# Designing an antibody Fv against CutA

The target is the divalent-cation tolerance protein CutA from a Marinimicrobia bacterium.

Target sequence: MTIVSYILLQSTTDSLSIAKNLSKKLVDKKLSPCVHIIHSPNTYYKWEGETISTKEYIILIKTNNLNKEKIISLLNKEHNYNNPEILSRSFTIESKDYIKWFDKELNE

Starting heavy and light chains, each numbered sequentially: VH: QVKLQQSGAEFVKAGASVKLSCKTSGYNFTKQQMHWVKQSPGQGLEWIGEIIVVQDLTNYNQKFKGKATLTVDKSSSTAYMHLNSLTSEDSAVYYCTSRYRPTYSWGQGTTVTVSS VL: DIELTQSPLSLPVSLGDQASISCTSSQSHLYDDDNTDVHWYLQKPGQSPKLLIYTVSHRASGVPDRFSGSGSGTDFTLKISRVEAADLGIYFCSQQVEDLLTFGGGTKLEIK

Modelled complex:
């Protein structure tokens, strides 16, 4: 018996080209039925002792627990950062028709 | 820090092609975004394009599509730019520059001189 | 298509003067009201461009504190509080938007 849980993965890059290519690969490989790219025009962090702000793109990846590790592997392999942000959290799908479509678009 | 070493000056005839190289060291080559920039005599800087090494993705300035082709050799940590069908308008100094967030590092430039 | 307009094109100064260089982006992006991918470079005669200021206002390593950058939206400024001989050359701003990199036309800082 396999319990399916839904996972939202999040990563961030400063390259729109990388964000677009990763998103397309994730959907094409049926690792996620839907990926959002969100602009972050002001992302604050420390660099060489100073707080700086840079433009980044947030990649939000909807998936399930069965595909989580494959996605993490792909992100690590194809990300332009040496130490990329890769965050996960669980979520609940509230619509039966959306669950049916969601599950259909994923690998088993 | 990334260090970039460009190939030597090129003296070529109009109509020929040239392949410029840019060897990098200091950081992981695959994580770099390698840009190429043209500087004509007495002029400003023109962006030619970039290659995003980790995904082998290229983005070109529309003006240079068909003129320039960007490639890399990951095993030698070297970026290349091929310029075809050279004219006197292509005589310039060409720079490679590496974006390794949030900064850029620049090569020393390669002078290309096109003769009739 | 993105243009980056620098002014002035030539800036004659005496040593010790303050200097100010302007960079204006033609980009009117609805969702990018604080543009942080603006950088400043100094190119000395016979040399490649060297990074001076990154992300609008942060000095690159080894850059003296007499250099400062500021700006937001489409308007950015580089200031030099007291010009020295080592500061002479051509200054360029750059901006990256939607994977396109654009350079300003340059400002030549030179002795009167």

All structures and binding outcomes here are computational predictions, not assay results.

## 1. Light aspartate 99 to tyrosine

Light Asp99, in CDR-L3, packs against target Leu16 and Ser17, hydrogen-bonding to their backbone and to the serine side chain. Placed in the incumbent (the best design so far, initially the starting one), tyrosine leaves predicted binding about where it was. The mutant's pose is uncertain, so contacts cannot explain this tolerance. Aspartate stays.

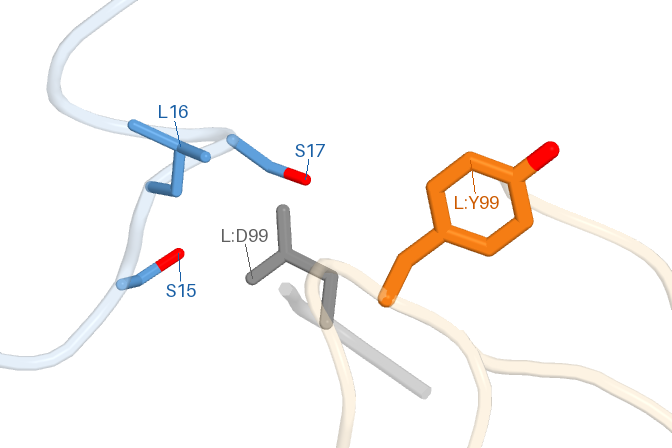
Light aspartate 99 to tyrosine near target Ser15, Leu16 and Ser17, with the old side chain gray, the new one orange and the target blue. These views use one predicted model apiece and draw its polar contacts as dashes; only those that persist from model to model count as bonds in the text.

## 2. Heavy tyrosine 100 to lysine

Heavy Tyr100, in CDR-H3, hydrogen-bonds to target Asn82. The lysine mutant is predicted to be comparable to the incumbent and is not kept. Lysine finds no lasting contact, and heavy Gln33 loses its hydrogen bond to target Asp14, suggesting that neither bond is decisive here.

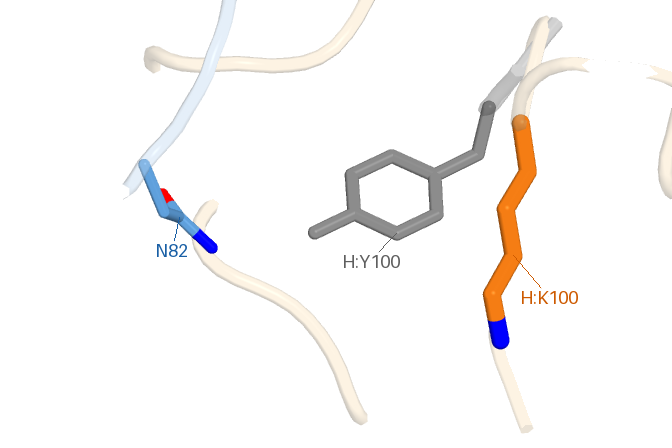
Heavy tyrosine 100 to lysine, with target Asn82.

## 3. Heavy valine 54 to phenylalanine

Heavy Val54, in CDR-H2, rests against target Glu78, His79 and Asn80. On this prediction, phenylalanine would weaken binding, so valine stays. No reliable pose emerges, but the ring may be too large for a site that accommodates valine.

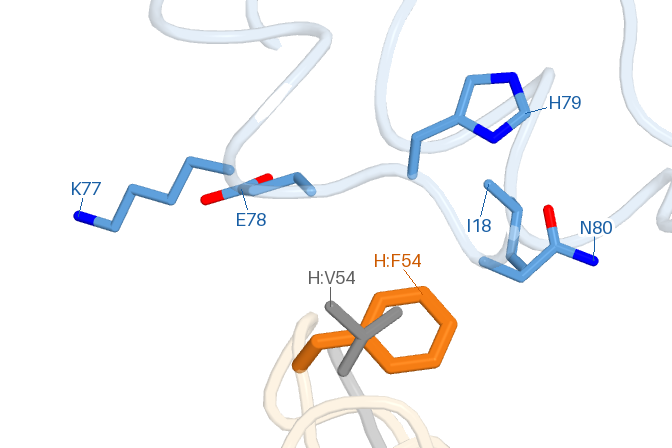
Heavy valine 54 to phenylalanine near target Glu78, His79 and Asn80.

## 4. Heavy isoleucine 52 to threonine

Heavy Ile52, in CDR-H2, packs against Ile18 on a target helix. Threonine loosens the predicted grip and is set aside. The mutant cannot be placed with confidence; a smaller, polar side chain plausibly covers the target's isoleucine less well.

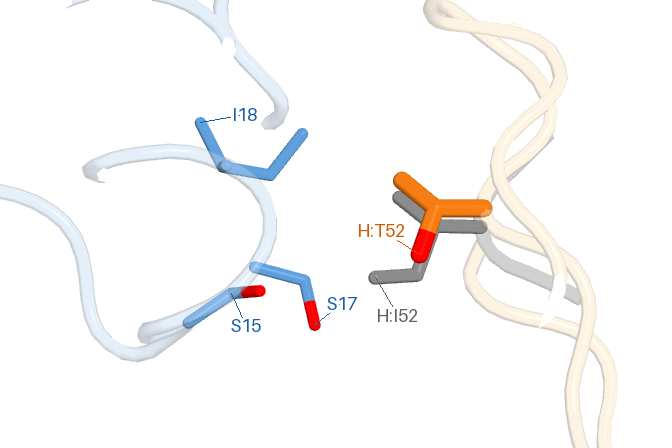
Heavy isoleucine 52 to threonine near target Ser17 and Ile18.

## 5. Heavy arginine 99 to asparagine

Heavy Arg99, in CDR-H3, forms a salt bridge with target Asp14. Should asparagine be adopted, the target is expected to be held more weakly, so arginine remains. The pose is unresolved, but a short, neutral amide cannot form that bridge, which probably explains the loss.

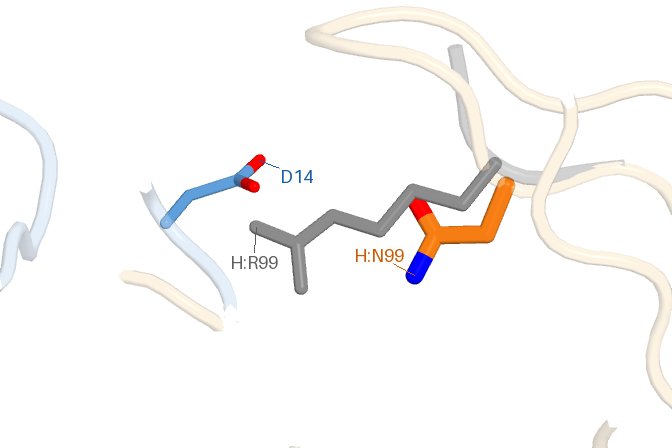
Heavy arginine 99 to asparagine, with target Asp14.

## 6. Heavy leucine 57 to glutamine and asparagine 59 to aspartate

In CDR-H2, heavy Leu57 packs on target Ser17 and Asn21, while heavy Asn59 hydrogen-bonds to that serine. Predicted affinity is compromised, and both mutations are dropped. Without a dependable pose or single mutants, lost hydrophobic packing cannot be separated from added charge as the cause.

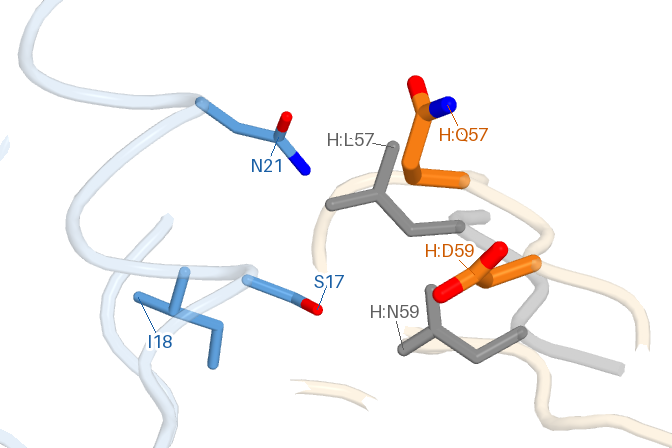
Heavy leucine 57 to glutamine and asparagine 59 to aspartate near target Ser17, Ile18 and Asn21.

## 7. Heavy arginine 101 to aspartate and light aspartate 34 to phenylalanine

Heavy Arg101, in CDR-H3, packs on target Asp14 and Tyr81, hydrogen-bonds to Tyr45 and forms a salt bridge with Glu56. Light Asp34, in CDR-L1, touches target Asn42. Together the mutations shift predicted binding unfavorably and are discarded. The pose is uncertain. Charge reversal beside two target carboxylates is a plausible cause, though the phenylalanine may contribute.

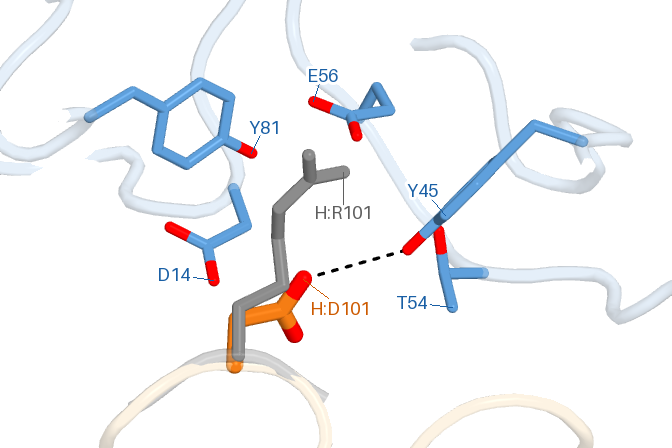
Heavy arginine 101 to aspartate near target Asp14, Tyr45, Glu56 and Tyr81.

## 8. Light aspartate 99 to tryptophan

Light Asp99 still hydrogen-bonds to target Leu16 and Ser17. The tryptophan mutant is a weaker predicted binder than the incumbent, has no trustworthy pose and is not kept. Since tyrosine is tolerated, losing the carboxylate seems an insufficient explanation; the larger indole may fit poorly.

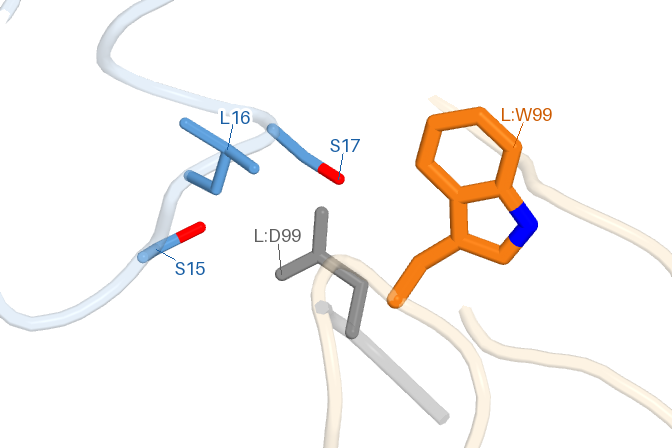
Light aspartate 99 to tryptophan near target Ser15, Leu16 and Ser17.

## 9. Heavy lysine 31 to alanine and light valine 97 to isoleucine

Heavy Lys31, in CDR-H1, hydrogen-bonds to the backbone of target His79 and lies along Asn80, Tyr81 and Asn82. Light Val97, in CDR-L3, only grazes target Lys55. On this prediction, the pair would weaken binding, and neither is retained. The pose is unclear. Shortening the well-engaged lysine is the likelier cause, but neither mutation is tested alone.

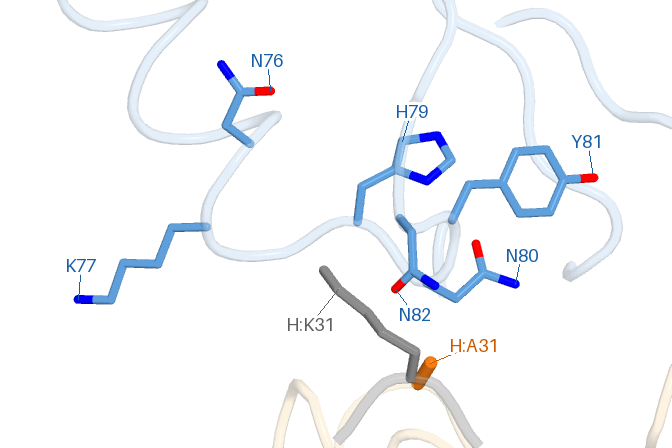
Heavy lysine 31 to alanine near target His79, Asn80, Tyr81 and Asn82.

## 10. Heavy asparagine 28 to aspartate

Heavy Asn28, in CDR-H1, just brushes target Asn82. Aspartate keeps the predicted grip much as it was and is not adopted. The contact stays marginal, which may explain the indifference. Elsewhere, light Asp32 meets target Pro41, light Gln96 loses its backbone hydrogen bond to target Lys55, and heavy Arg99 approaches that like-charged lysine.

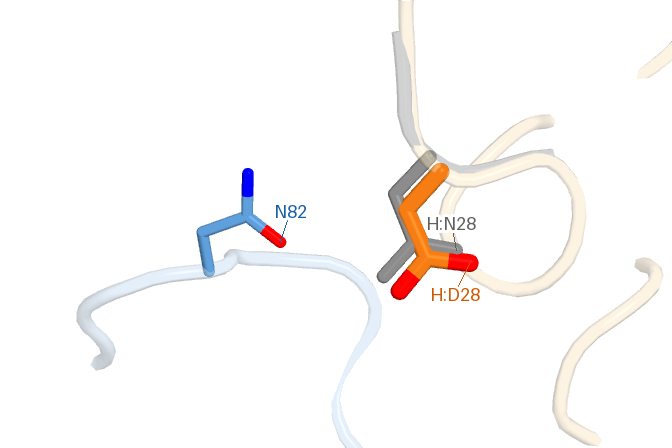
Heavy asparagine 28 to aspartate, with target Asn82.

## 11. Heavy proline 102 to histidine and light aspartate 34 to glutamate

Heavy Pro102, in CDR-H3, packs on target Trp47 and Ile52, and light Asp34 touches target Asn42. With both mutations, the target is predicted to be held far more tightly, and this mutant becomes the incumbent.

Heavy His102 keeps the proline's contacts, reaches target Thr54 and hydrogen-bonds to target Tyr45. Light Glu34 merely skims target Pro41 and Asn42. Heavy Tyr100 gains packing on target Tyr81 and a bond to the Asn82 backbone, while the bonds from heavy Gln33 to target Asp14 and light His58 to target Glu50 disappear. A ring that both packs and hydrogen-bonds plausibly suits these aromatic and polar target strands, but the gain can be credited only to the pair.

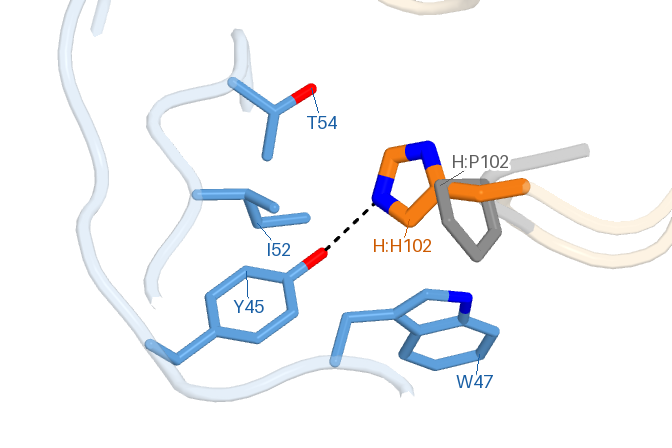
Heavy proline 102 to histidine near target Tyr45, Trp47, Ile52 and Thr54.

## 12. Light glutamine 96 to arginine

Light Gln96, in CDR-L3, now makes only glancing contact with target Lys55. Predicted affinity is improved with arginine, which joins the incumbent. It hydrogen-bonds to the backbone of target Asp14, probably helped by its greater reach. Light Tyr31 also gains packing on target Pro41 and light Asp33 a bond to target Asn42, although some packing is lost elsewhere.

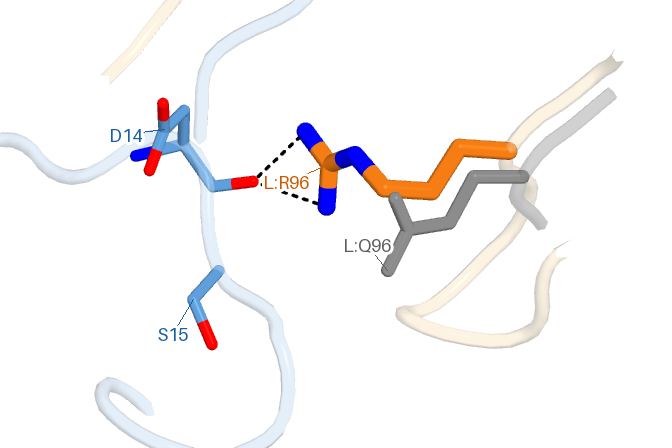
Light glutamine 96 to arginine near target Asp14 and Ser15.

## 13. Heavy tyrosine 27 to aspartate and glutamine 55 to glutamate

Heavy Tyr27, in CDR-H1, has no persistent target contact. Heavy Gln55, in CDR-H2, packs on target Ile18 and Asn21 and hydrogen-bonds to Asn21 and the Glu78 backbone. Placed in the incumbent, the pair shifts predicted binding unfavorably and is dropped.

Heavy Glu55 gains a salt bridge with target Lys25, but loses the backbone bond and sits near the like charge of target Glu78. That exchange may be costly, since a carboxylate cannot donate a hydrogen bond as an amide does. Heavy Asp27 makes no steady contact either, yet could disturb its own loop.

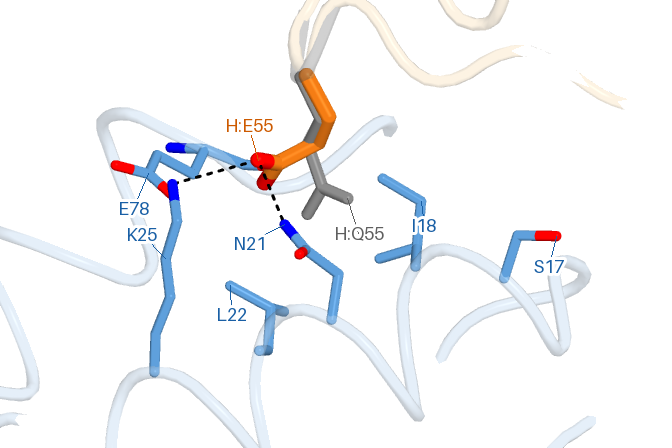
Heavy glutamine 55 to glutamate near target Ile18, Asn21, Lys25 and Glu78.

## 14. Light asparagine 35 to serine

Light Asn35, in CDR-L1, does not consistently touch the target. The serine mutant is a stronger predicted binder and becomes the incumbent. Light Ser35 hydrogen-bonds to target Asn42 and Ser53 and to the backbone of Pro41 and Ser53, and packs on Thr54. Its own backbone also pairs with that of target Pro41. The small hydroxyl side chain probably lets the loop settle closer to this polar surface.

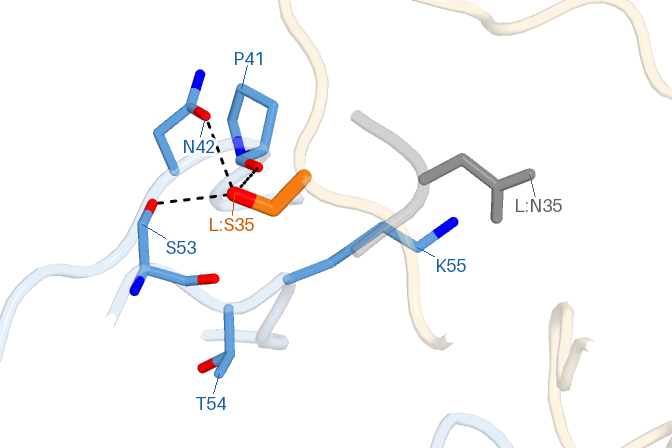
Light asparagine 35 to serine, with the old binder laid onto the new pose, near target Pro41, Asn42, Ser53 and Thr54.

## 15. Light aspartate 33 to leucine

Light Asp33, in CDR-L1, hydrogen-bonds through its backbone to target Asn42. On this prediction, leucine would weaken binding, so aspartate stays. The backbone bond survives, and the contacts leave the decline unexplained.

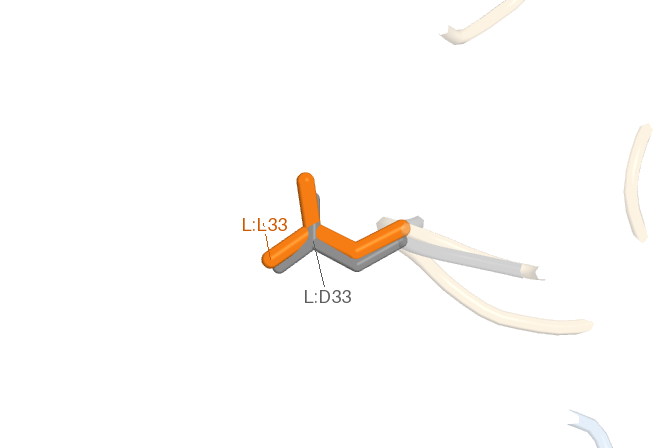
Light aspartate 33 to leucine, with no target residue close enough to be drawn.

## 16. Heavy leucine 57 to isoleucine

Heavy Leu57 packs on target Ser17 and Asn21. Isoleucine leaves the predicted grip essentially unchanged, and leucine is retained. The new side chain touches the same residues, suggesting that either aliphatic shape serves.

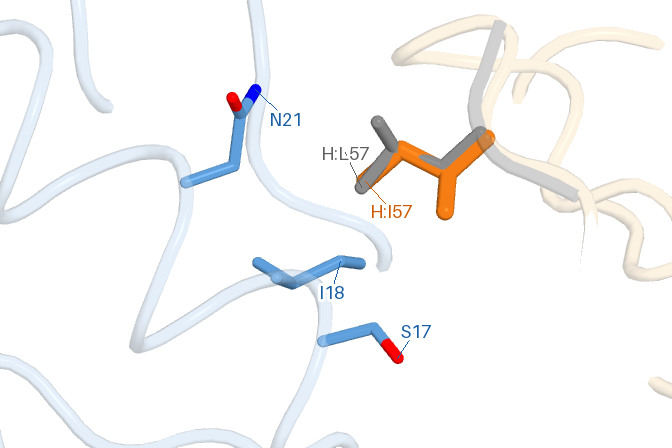
Heavy leucine 57 to isoleucine near target Ser17, Ile18 and Asn21.

## 17. Light aspartate 32 to glutamate

Light Asp32, in CDR-L1, has no stable target contact. Should glutamate be adopted, the target is expected to be held about equally tightly, so the incumbent stands. The longer side chain keeps the charge and still does not engage the target, which probably explains the result.

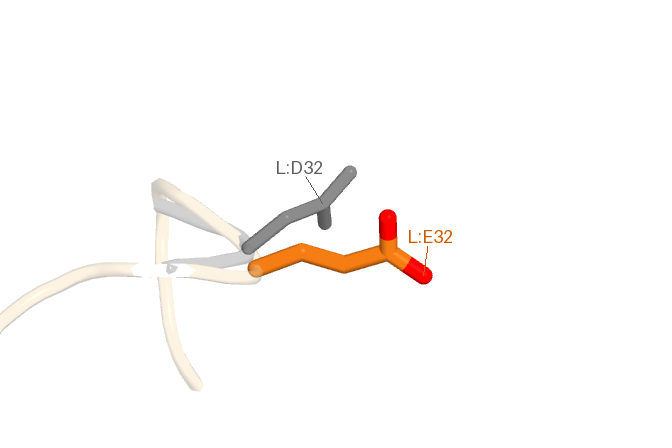
Light aspartate 32 to glutamate, with no target residue close enough to be drawn.

## The resulting design

The best design is mutant 14, carrying heavy His102 and light Glu34, Ser35 and Arg96. Its interface is confidently modelled, and its predicted binding is far better than the starting design's.

Final sequences: VH: QVKLQQSGAEFVKAGASVKLSCKTSGYNFTKQQMHWVKQSPGQGLEWIGEIIVVQDLTNYNQKFKGKATLTVDKSSSTAYMHLNSLTSEDSAVYYCTSRYRHTYSWGQGTTVTVSS VL: DIELTQSPLSLPVSLGDQASISCTSSQSHLYDDESTDVHWYLQKPGQSPKLLIYTVSHRASGVPDRFSGSGSGTDFTLKISRVEAADLGIYFCSQRVEDLLTFGGGTKLEIK

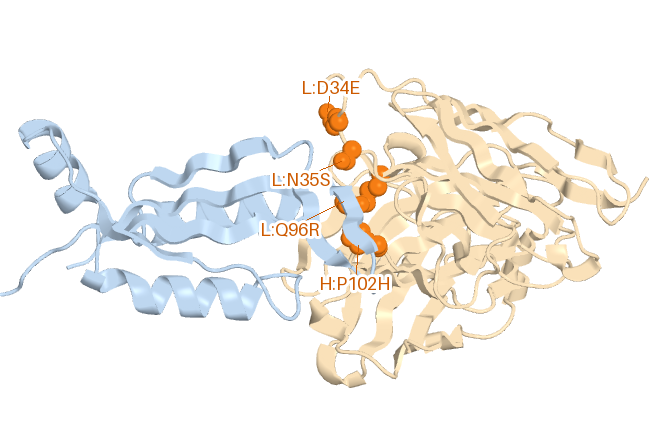
The final complex, with the target pale blue, the binder pale orange and the side chains that differ from the start as orange spheres.

## What CutA wants from a binder

Along the target helix bearing Ser17, Ile18 and Asn21, the predictions favor aliphatic packing from heavy Ile52 and from leucine or isoleucine at heavy 57, with neutral amides retained at heavy 55 and 59. The target stretch from Glu78 to Asn82 is served by compact heavy Val54 and long heavy Lys31. Around target Asp14, the predictions favor arginines at heavy 99 and light 96.

At target Tyr45 and Trp47, they favor heavy Arg101 and His102, which both pack and hydrogen-bond. The histidine arrives together with light Glu34, which forms a salt bridge with target Lys55 in the final model. Between target Pro41 and Ser53, they favor a small, polar serine at light 35.

The predictions disfavor phenylalanine at heavy 54, threonine at heavy 52, asparagine at heavy 99, leucine at light 33 and tryptophan at light 99. Acids at heavy 55, 59 and 101 and alanine at heavy 31 also merit caution, although each is tested only alongside another mutation.